# Fitting a minibinder to a thiamine-binding domain protein

The surface this binder covers is a sheet of strands, bordered by loops and stretches of helix. It belongs to a thiamine-binding protein domain-containing protein from Thermoactinomycetaceae.

The target sequence: MPLMEISVVPVGRESGSFSDVIREICMTVEEHGMKYQLTPTATVIEGDVEPLLRLAGDIHRRSFRKGVDRVVTALTIDDRNDEPMEMDTQVSKVRGDAGR

The starting minibinder, 93 residues long: SSILERFEELMRMLEYDEDVDVKELLRRLKKLAEDVLEELEKRDDADRWKISIVKFLIMILSVMLDNIDDMDKDEVKEVMKKIARHLYRIAFN

Modelled complex:
């Protein structure tokens, strides 16, 4: 299953907190019915590529909230055709495998 | 000084110092991330996922640095702490 890592940087002096952006991302992912996990710096989402790209566009658009003049969205999609990936395995590697 | 020493100093400044130049610290954190990426790319056994994450962190840091004058400095500091902790775990496992 493809994985997307996404982060959004809102720009504007009264744009609200990054926590507000993260909450909006989580709500949007849940509305799309996709499985996700938070990392310290991003949201990792599991899904097919086209739905992931549609979700990314929706996340970006919804990040234009009160006080936000500009939104920069960074994402990566990691996909492979030779063996499956699972979000739990990939996220654990990055986090240092919870001290195990 | 070593990457580890630079991390420890930067994290101390982010966590405890009140009168920091946020833009300068952001520049330093980006440089640390770039140096970590360079070290990871030299290793034949480096996890491609770790490399992807560090590249992603560098992109976020670049955006924040380019737009720092239009951003809430206290919110940027909080994000920098999260990035620094994540980068440290990746670099030193």
């Amino acid at each position: 299953m493809p994985l997307m890592e996404i982060s959004v940087v809102p720009v504007g002096r009264e744009s609200g907190s990054f926590s507000d952006v993260i909450r909006e991302i989580c709500m949007t992912v849940e509305e799309h019915g996709m499985k996700y996990q938070l990392t310290p710096t991003a949201t990792v989402i599991e899904g097919d590529v086209e739905p992931l790209l549609r979700l990314a566009g929706d996340i970006h658009r919804r990040s234009f909230r009160k006080g936000v003049d500009r939104v920069v969205t960074a994402l990566t999609i990691d996909d492979r055709n030779d063996e499956p990936m699972e979000m739990d395995t990939q996220v654990s590697k990055v986090r240092g495998d919870a001290g195990r | 000084s070593s990457i580890l020493e630079r991390f420890e100093e930067l994290m101390r400044m982010l966590e405890y110092d009140e009168d920091v130049d946020v833009k300068e610290l952001l520049r330093r954190l980006k440089k640390l991330a770039e140096d970590v990426l360079e070290e990871l790319e030299k290793r034949d056994d480096a996890d491609r996922w770790k490399i992807s994450i560090v590249k992603f962190l560098i992109m976020i840091l670049s955006v924040m640095l380019d737009n720092i004058d239009d951003m809430d400095k206290d919110e940027v500091k909080e994000v920098m702490k999260k990035i620094a902790r994540h980068l440290y775990r990746i670099a030193f496992n």

Nothing here is measured: every structure and every effect on binding is a model's prediction. Each variant builds on the running best, and its substitutions carry forward only if it outranks that design. Target residues are always identified as such; all others belong to the binder.

## Helices 3 and 4 and the loop between them

The starting design cannot be placed reliably on the target, so its contacts are unknown. Does E75L, in helix 4, help, hurt or make no difference? It is predicted to hurt. The placement stays uncertain, leaving no contacts to explain the cost of losing this acid.

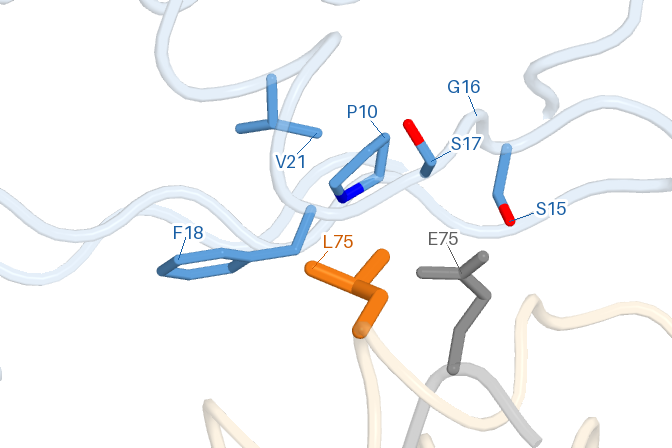
E75L near target S17 and F18, with the old side chain gray, the new one orange and target residues blue. The close-ups each come from a single predicted structure, whose polar contacts are dashed; the text follows the consensus of the predictions, so the two can differ.

Do W49L and F56V, which shrink two aromatics in helix 3, help or harm binding? They harm it, the model says. With no trustworthy pose, and both made together, neither can be singled out.

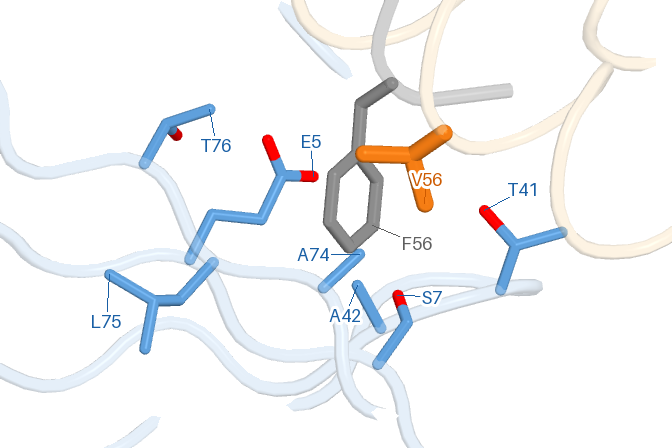
F56V near target E5, S7 and A74.

Would F56M and L57Y, which shift an aromatic ring one place along helix 3, compromise the hold? Unlikely; the predicted hold stays about the same. The binder's position remains unresolved.

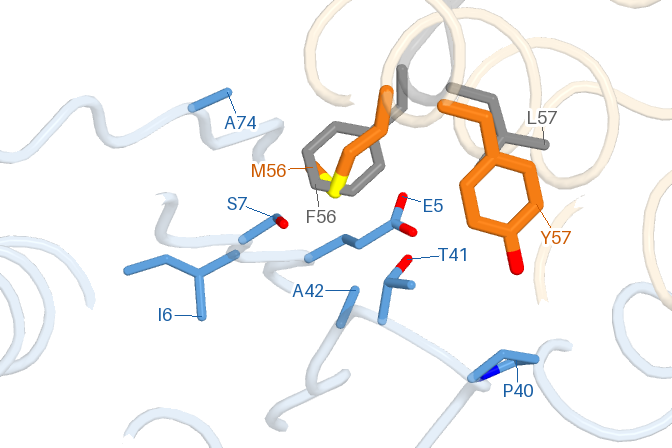
F56M and L57Y near target S7, T41 and A42.

How does M71R in the loop rate when paired with R89Y in helix 4? The pair hurts predicted binding. Net charge is unchanged, but without a dependable pose the cause is unclear.

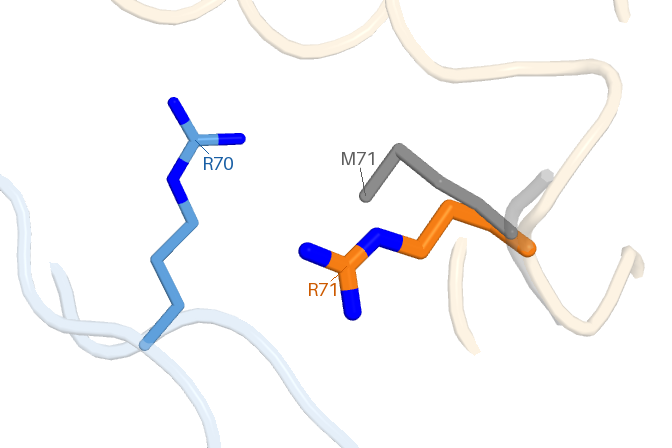
M71R near target R70, with the old binder laid onto the new pose.

Are K50R in helix 3 and E75D in helix 4 a help or a harm? A harm, by prediction. Both preserve charge while changing reach, and no reliable contacts emerge to show which matters.

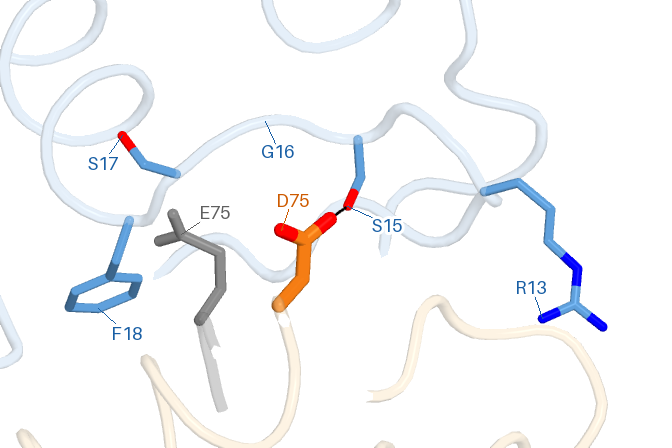
E75D near target S15, G16 and S17.

Would S52D, adding an acid to helix 3, loosen the hold? Yes, it is expected to. The pose is still too uncertain to supply a reason.

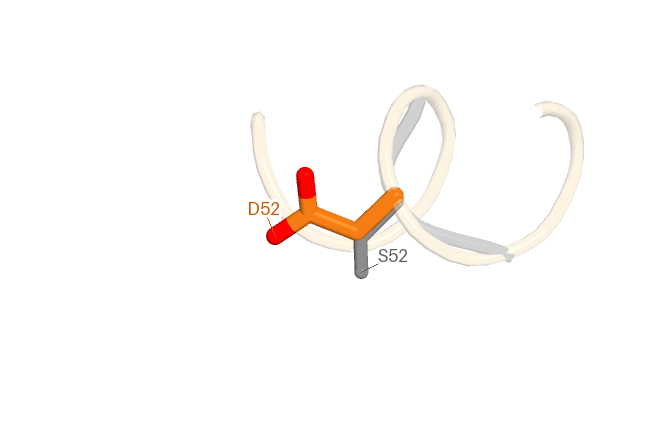
S52D, with the old binder laid onto the new pose and no target residue close enough to draw.

Is D70E, which lengthens a loop acid by one carbon, helpful, harmful or neutral? Helpful, the model predicts, and it becomes the running best. The binder now has a credible pose, with a hydrogen bond between the backbones of E70 and target G12. Since that bond bypasses the side chain, glutamate may act by altering the loop's preferred shape.

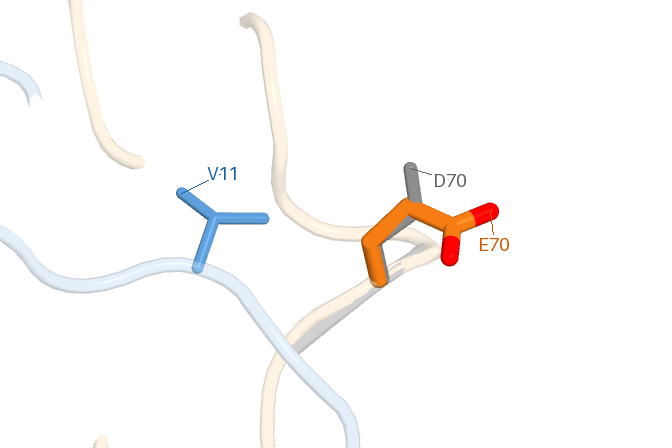
D70E near target V11.

## Helix 3 over the target's sheet

F56 rests against target E5, I6, S7, A42, A74 and L75, while R89 grazes target R95. Do F56R and R89S help or harm? They help predicted binding greatly, and both carry forward.

R56 still packs against target E5, S7 and A74, adding a salt bridge to the first and a hydrogen bond to the second. S89, D69 and E75 gain hydrogen bonds to target R95, R13 and G16 respectively, although I83 eases away from target T41. Arginine plausibly suits this polar patch better than phenylalanine, but removing a positive charge beside target R95 could also contribute.

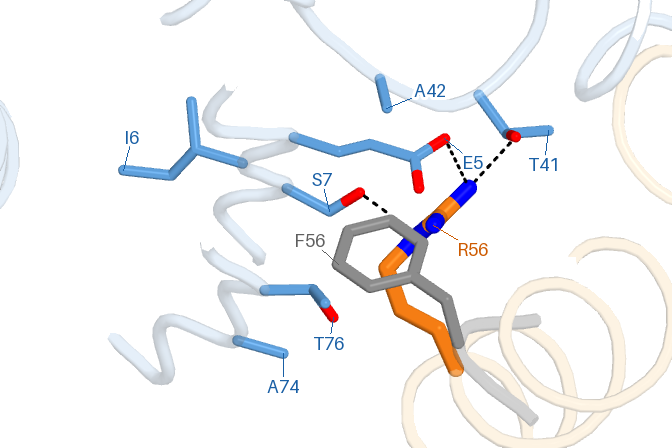
F56R near target E5, S7 and A74.

Would R56S, shortening the side chain that reaches target E5, S7 and A74, compromise the hold? Yes, the modelled hold weakens. Serine hydrogen-bonds to target E5 but loses the salt bridge and packing, and M71, D72 and E75 lose contacts too. This isolated change suggests that arginine's length and charge matter.

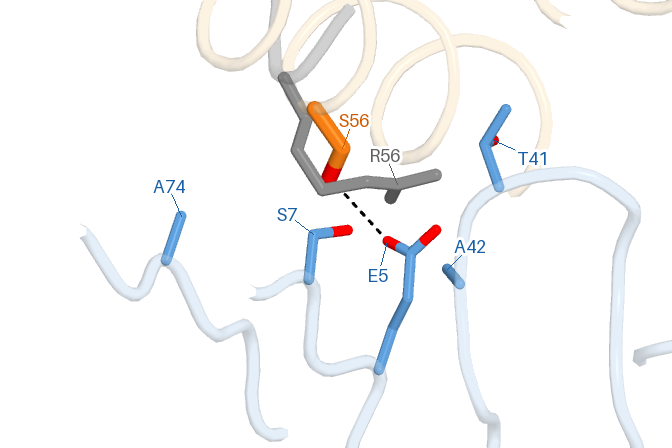
R56S near target E5, S7 and A74.

I53 lies against target V94, and L57 against target T41. How do I53Y and L57H rate? They are predicted to hurt. Both contacts survive and Y53 also reaches target T39, but W49, D72 and E75 each lose a contact. The rings may nudge the binder out of its seat.

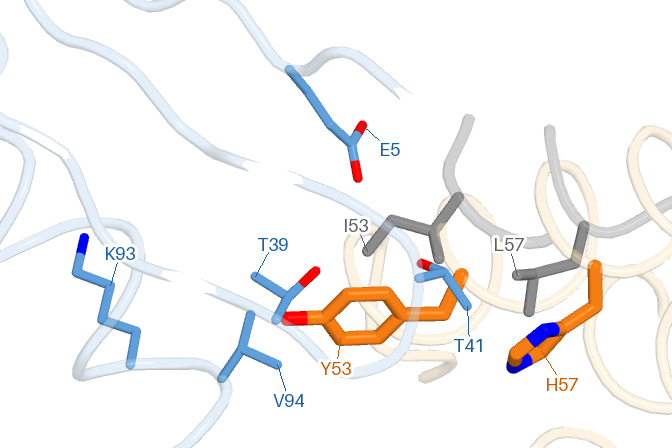
I53Y and L57H near target T39, T41 and V94.

## Helix 4 and the connecting loop

E75 nestles against target G16, S17 and F18 and hydrogen-bonds to their backbone. Does E75M help or harm? Neither, really, in the prediction, so glutamate stays. Methionine packs against target P10, S15, S17 and F18, while E70 and D72 gain backbone bonds to target G12. These gains may offset the lost hydrogen bonds.

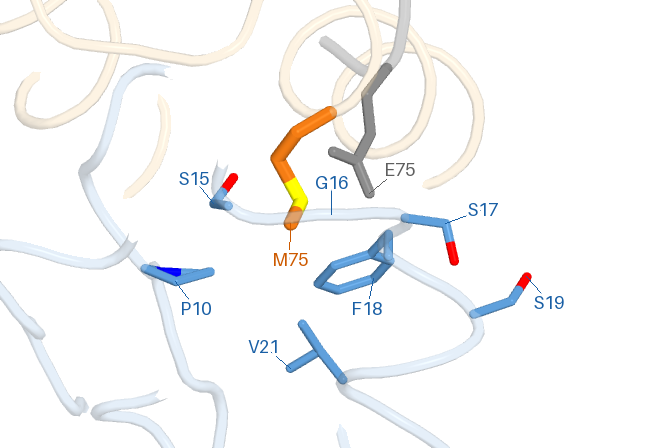
E75M near target P10, S17 and F18.

E70 has a backbone bond and a salt bridge to target R13, and E75 holds the backbone of target G16 to F18. Would E70V with E75T weaken the grip? Yes, according to the model. V70 keeps only the backbone bond, and T75 just brushes target G16. Threonine seems too short to replace glutamate's bonds with packing, though either substitution could be responsible.

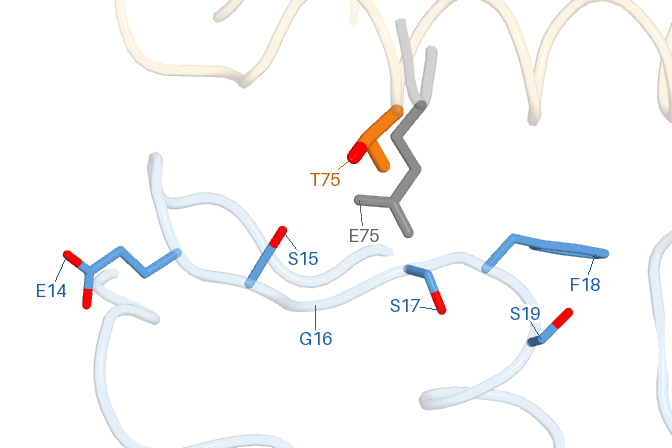
E75T near target G16, S17 and F18.

M71 sits against target V11 and F18. Does M71E help, hurt or change nothing? It hurts predicted binding badly, and the binder can no longer be placed with confidence. The likely reason is the cost of pressing a charge against two hydrophobic side chains.

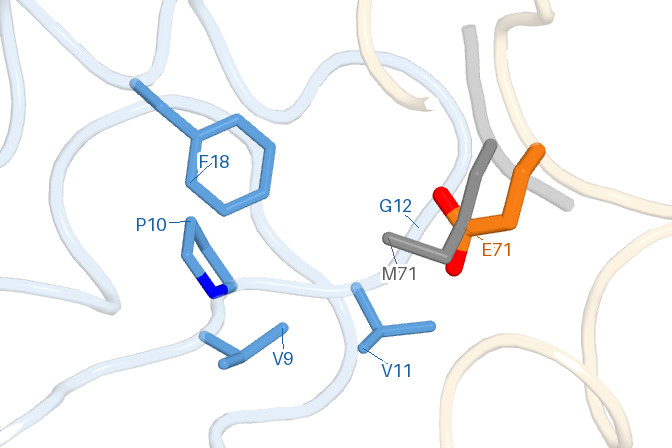
M71E near target V11 and F18.

I83 only skims target T41. Is I83D a help or a harm? A predicted harm. D83 skims the same residue, but R56, D72 and E75 lose contacts. Aspartate is a poor helix former and may disturb the binder's own packing, so the effect could be indirect.

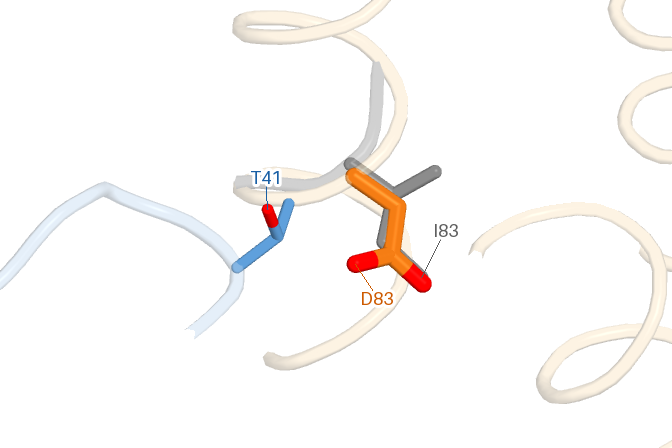
I83D near target T41.

## Across the sheet and its rim

R56 bonds to target E5 and S7, while I90 lightly touches target V94. Would R56M with I90H compromise the hold? Yes, severely, the model predicts. M56 packs against the sheet without those polar bonds, H90 finds no lasting partner, and E75 loses bonds to target G16 and S17. This fits a preference for arginine at 56, though histidine may share the blame.

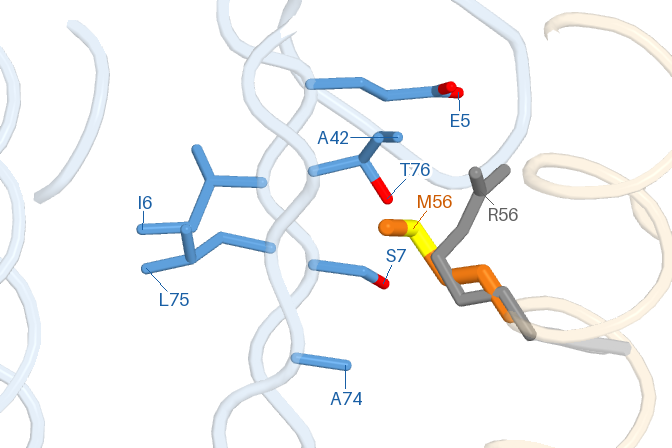
R56M near target E5, S7 and A74.

S52 makes only glancing contact with target T76. How does S52R rate? It helps computed binding and joins the running best. R52 forms salt bridges with target E5 and D78, and R56 gains a hydrogen bond to target T76, although a few contacts elsewhere lapse. A long, positive side chain appears to suit this acidic patch, consistent with the earlier setback from S52D.

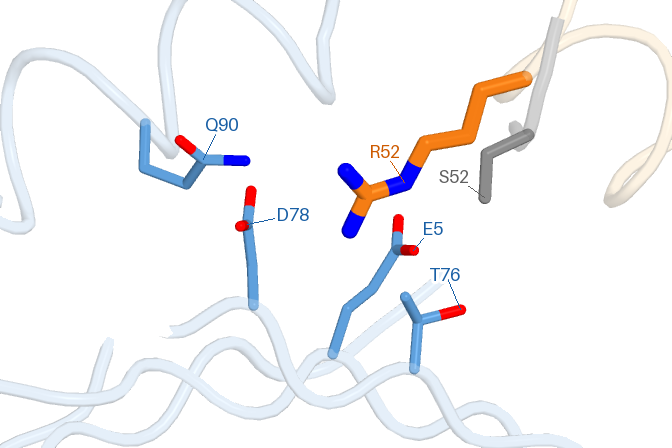
S52R near target E5, T76 and D78.

N67 touches target V11 and hydrogen-bonds to target R70, while D72 bonds to target S15. Do N67Y and D72N help or harm? They are predicted to help, and both are kept.

Y67 preserves the old contacts and adds packing against target R70. N72 still touches target S15 but now bonds to the backbone of target G12 and R13, while E70 loses its salt bridge. The ring's broader surface, a closer loop fit or both may explain the gain.

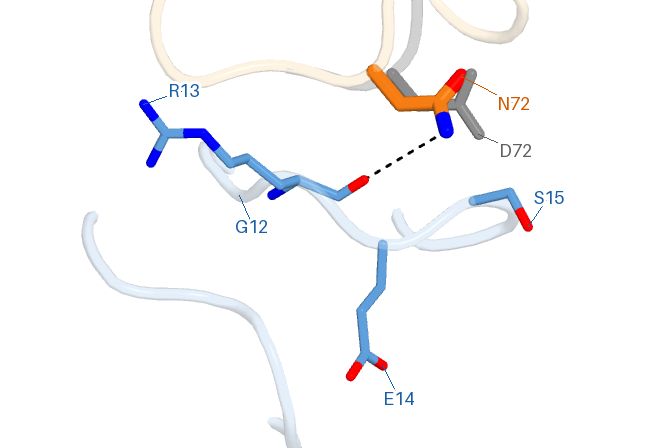
D72N near target G12, R13 and S15.

R52 pairs with target E5 and D78, and E75 bonds to target G16, S17 and F18. Would reversing both charges with R52E and E75R loosen the hold? Yes, the predicted loss is large. E52 has no stable target contact, and R75 lies against target S17 and F18 without the hydrogen bonds. The target's acids probably repel E52, and arginine cannot accept bonds from backbone NH groups, but the two costs cannot be separated.

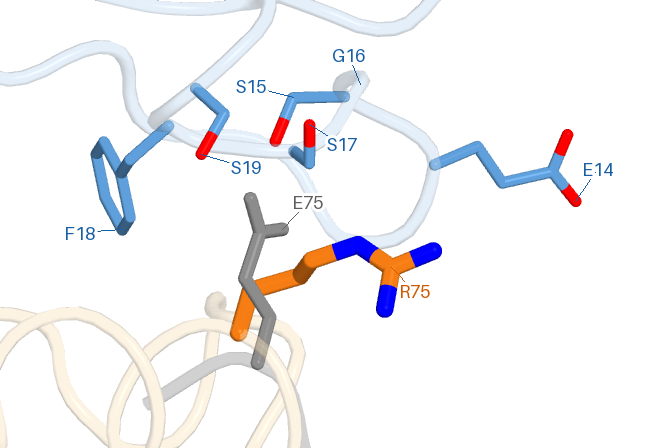
E75R near target G16, S17 and F18.

K73 has no steady partner on the target, while E75 holds that same stretch of backbone. Are K73P and E75L helpful, harmful or neutral? About neutral in the model, so neither is kept. P73 also lacks a steady contact, L75 packs against target P10 and F18, and R56 regains its salt bridge to target E5. Packing may again compensate for lost bonds. E75L alone ranks worse in the starting design, so this tolerance seems to depend on the surrounding sequence.

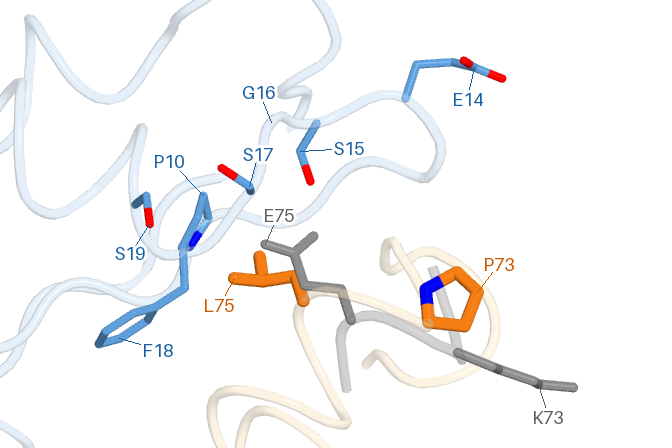
E75L and K73P, with target P10, S17 and F18.

## The whole interface

The best design overall carries S52R, F56R, N67Y, D70E, D72N and R89S. It ranks far above the start, with a confidently predicted interface.

Its sequence: SSILERFEELMRMLEYDEDVDVKELLRRLKKLAEDVLEELEKRDDADRWKIRIVKRLIMILSVMLDYIDEMNKDEVKEVMKKIARHLYSIAFN

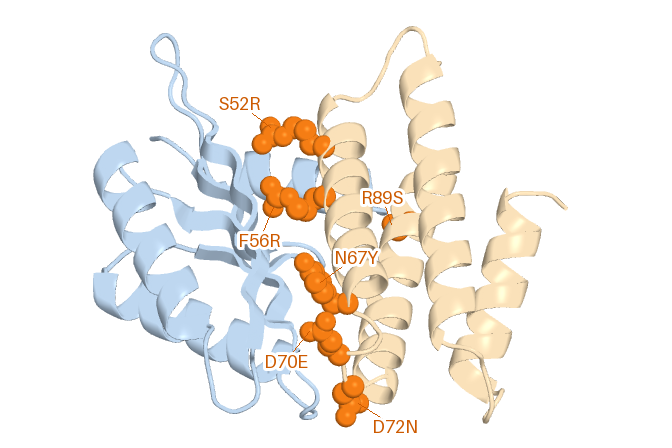
The final complex, with the target pale blue, the binder pale orange and side chains that differ from the start as orange spheres.

Over the polar part of the sheet, the predictions favor long, positive side chains: R52 for target E5 and D78, and R56 for target S7 and T76. Over the hydrophobic patch of target V9, V11 and F18, they favor a nonpolar residue at 71, with I60, V63, M64 and V79 adding contacts that no variant tests.

At the rim, they favor E70 and the pairing of Y67 with N72, in a pose where the binder's loop bonds to the target's backbone. Position 75 suits a glutamate that bonds to target G16 through F18, though methionine or leucine can stand in within some sequences.

The predictions argue against acids at 52, 71 and 83, against giving up arginine at 56, and against placing rings at 53 and 57 together.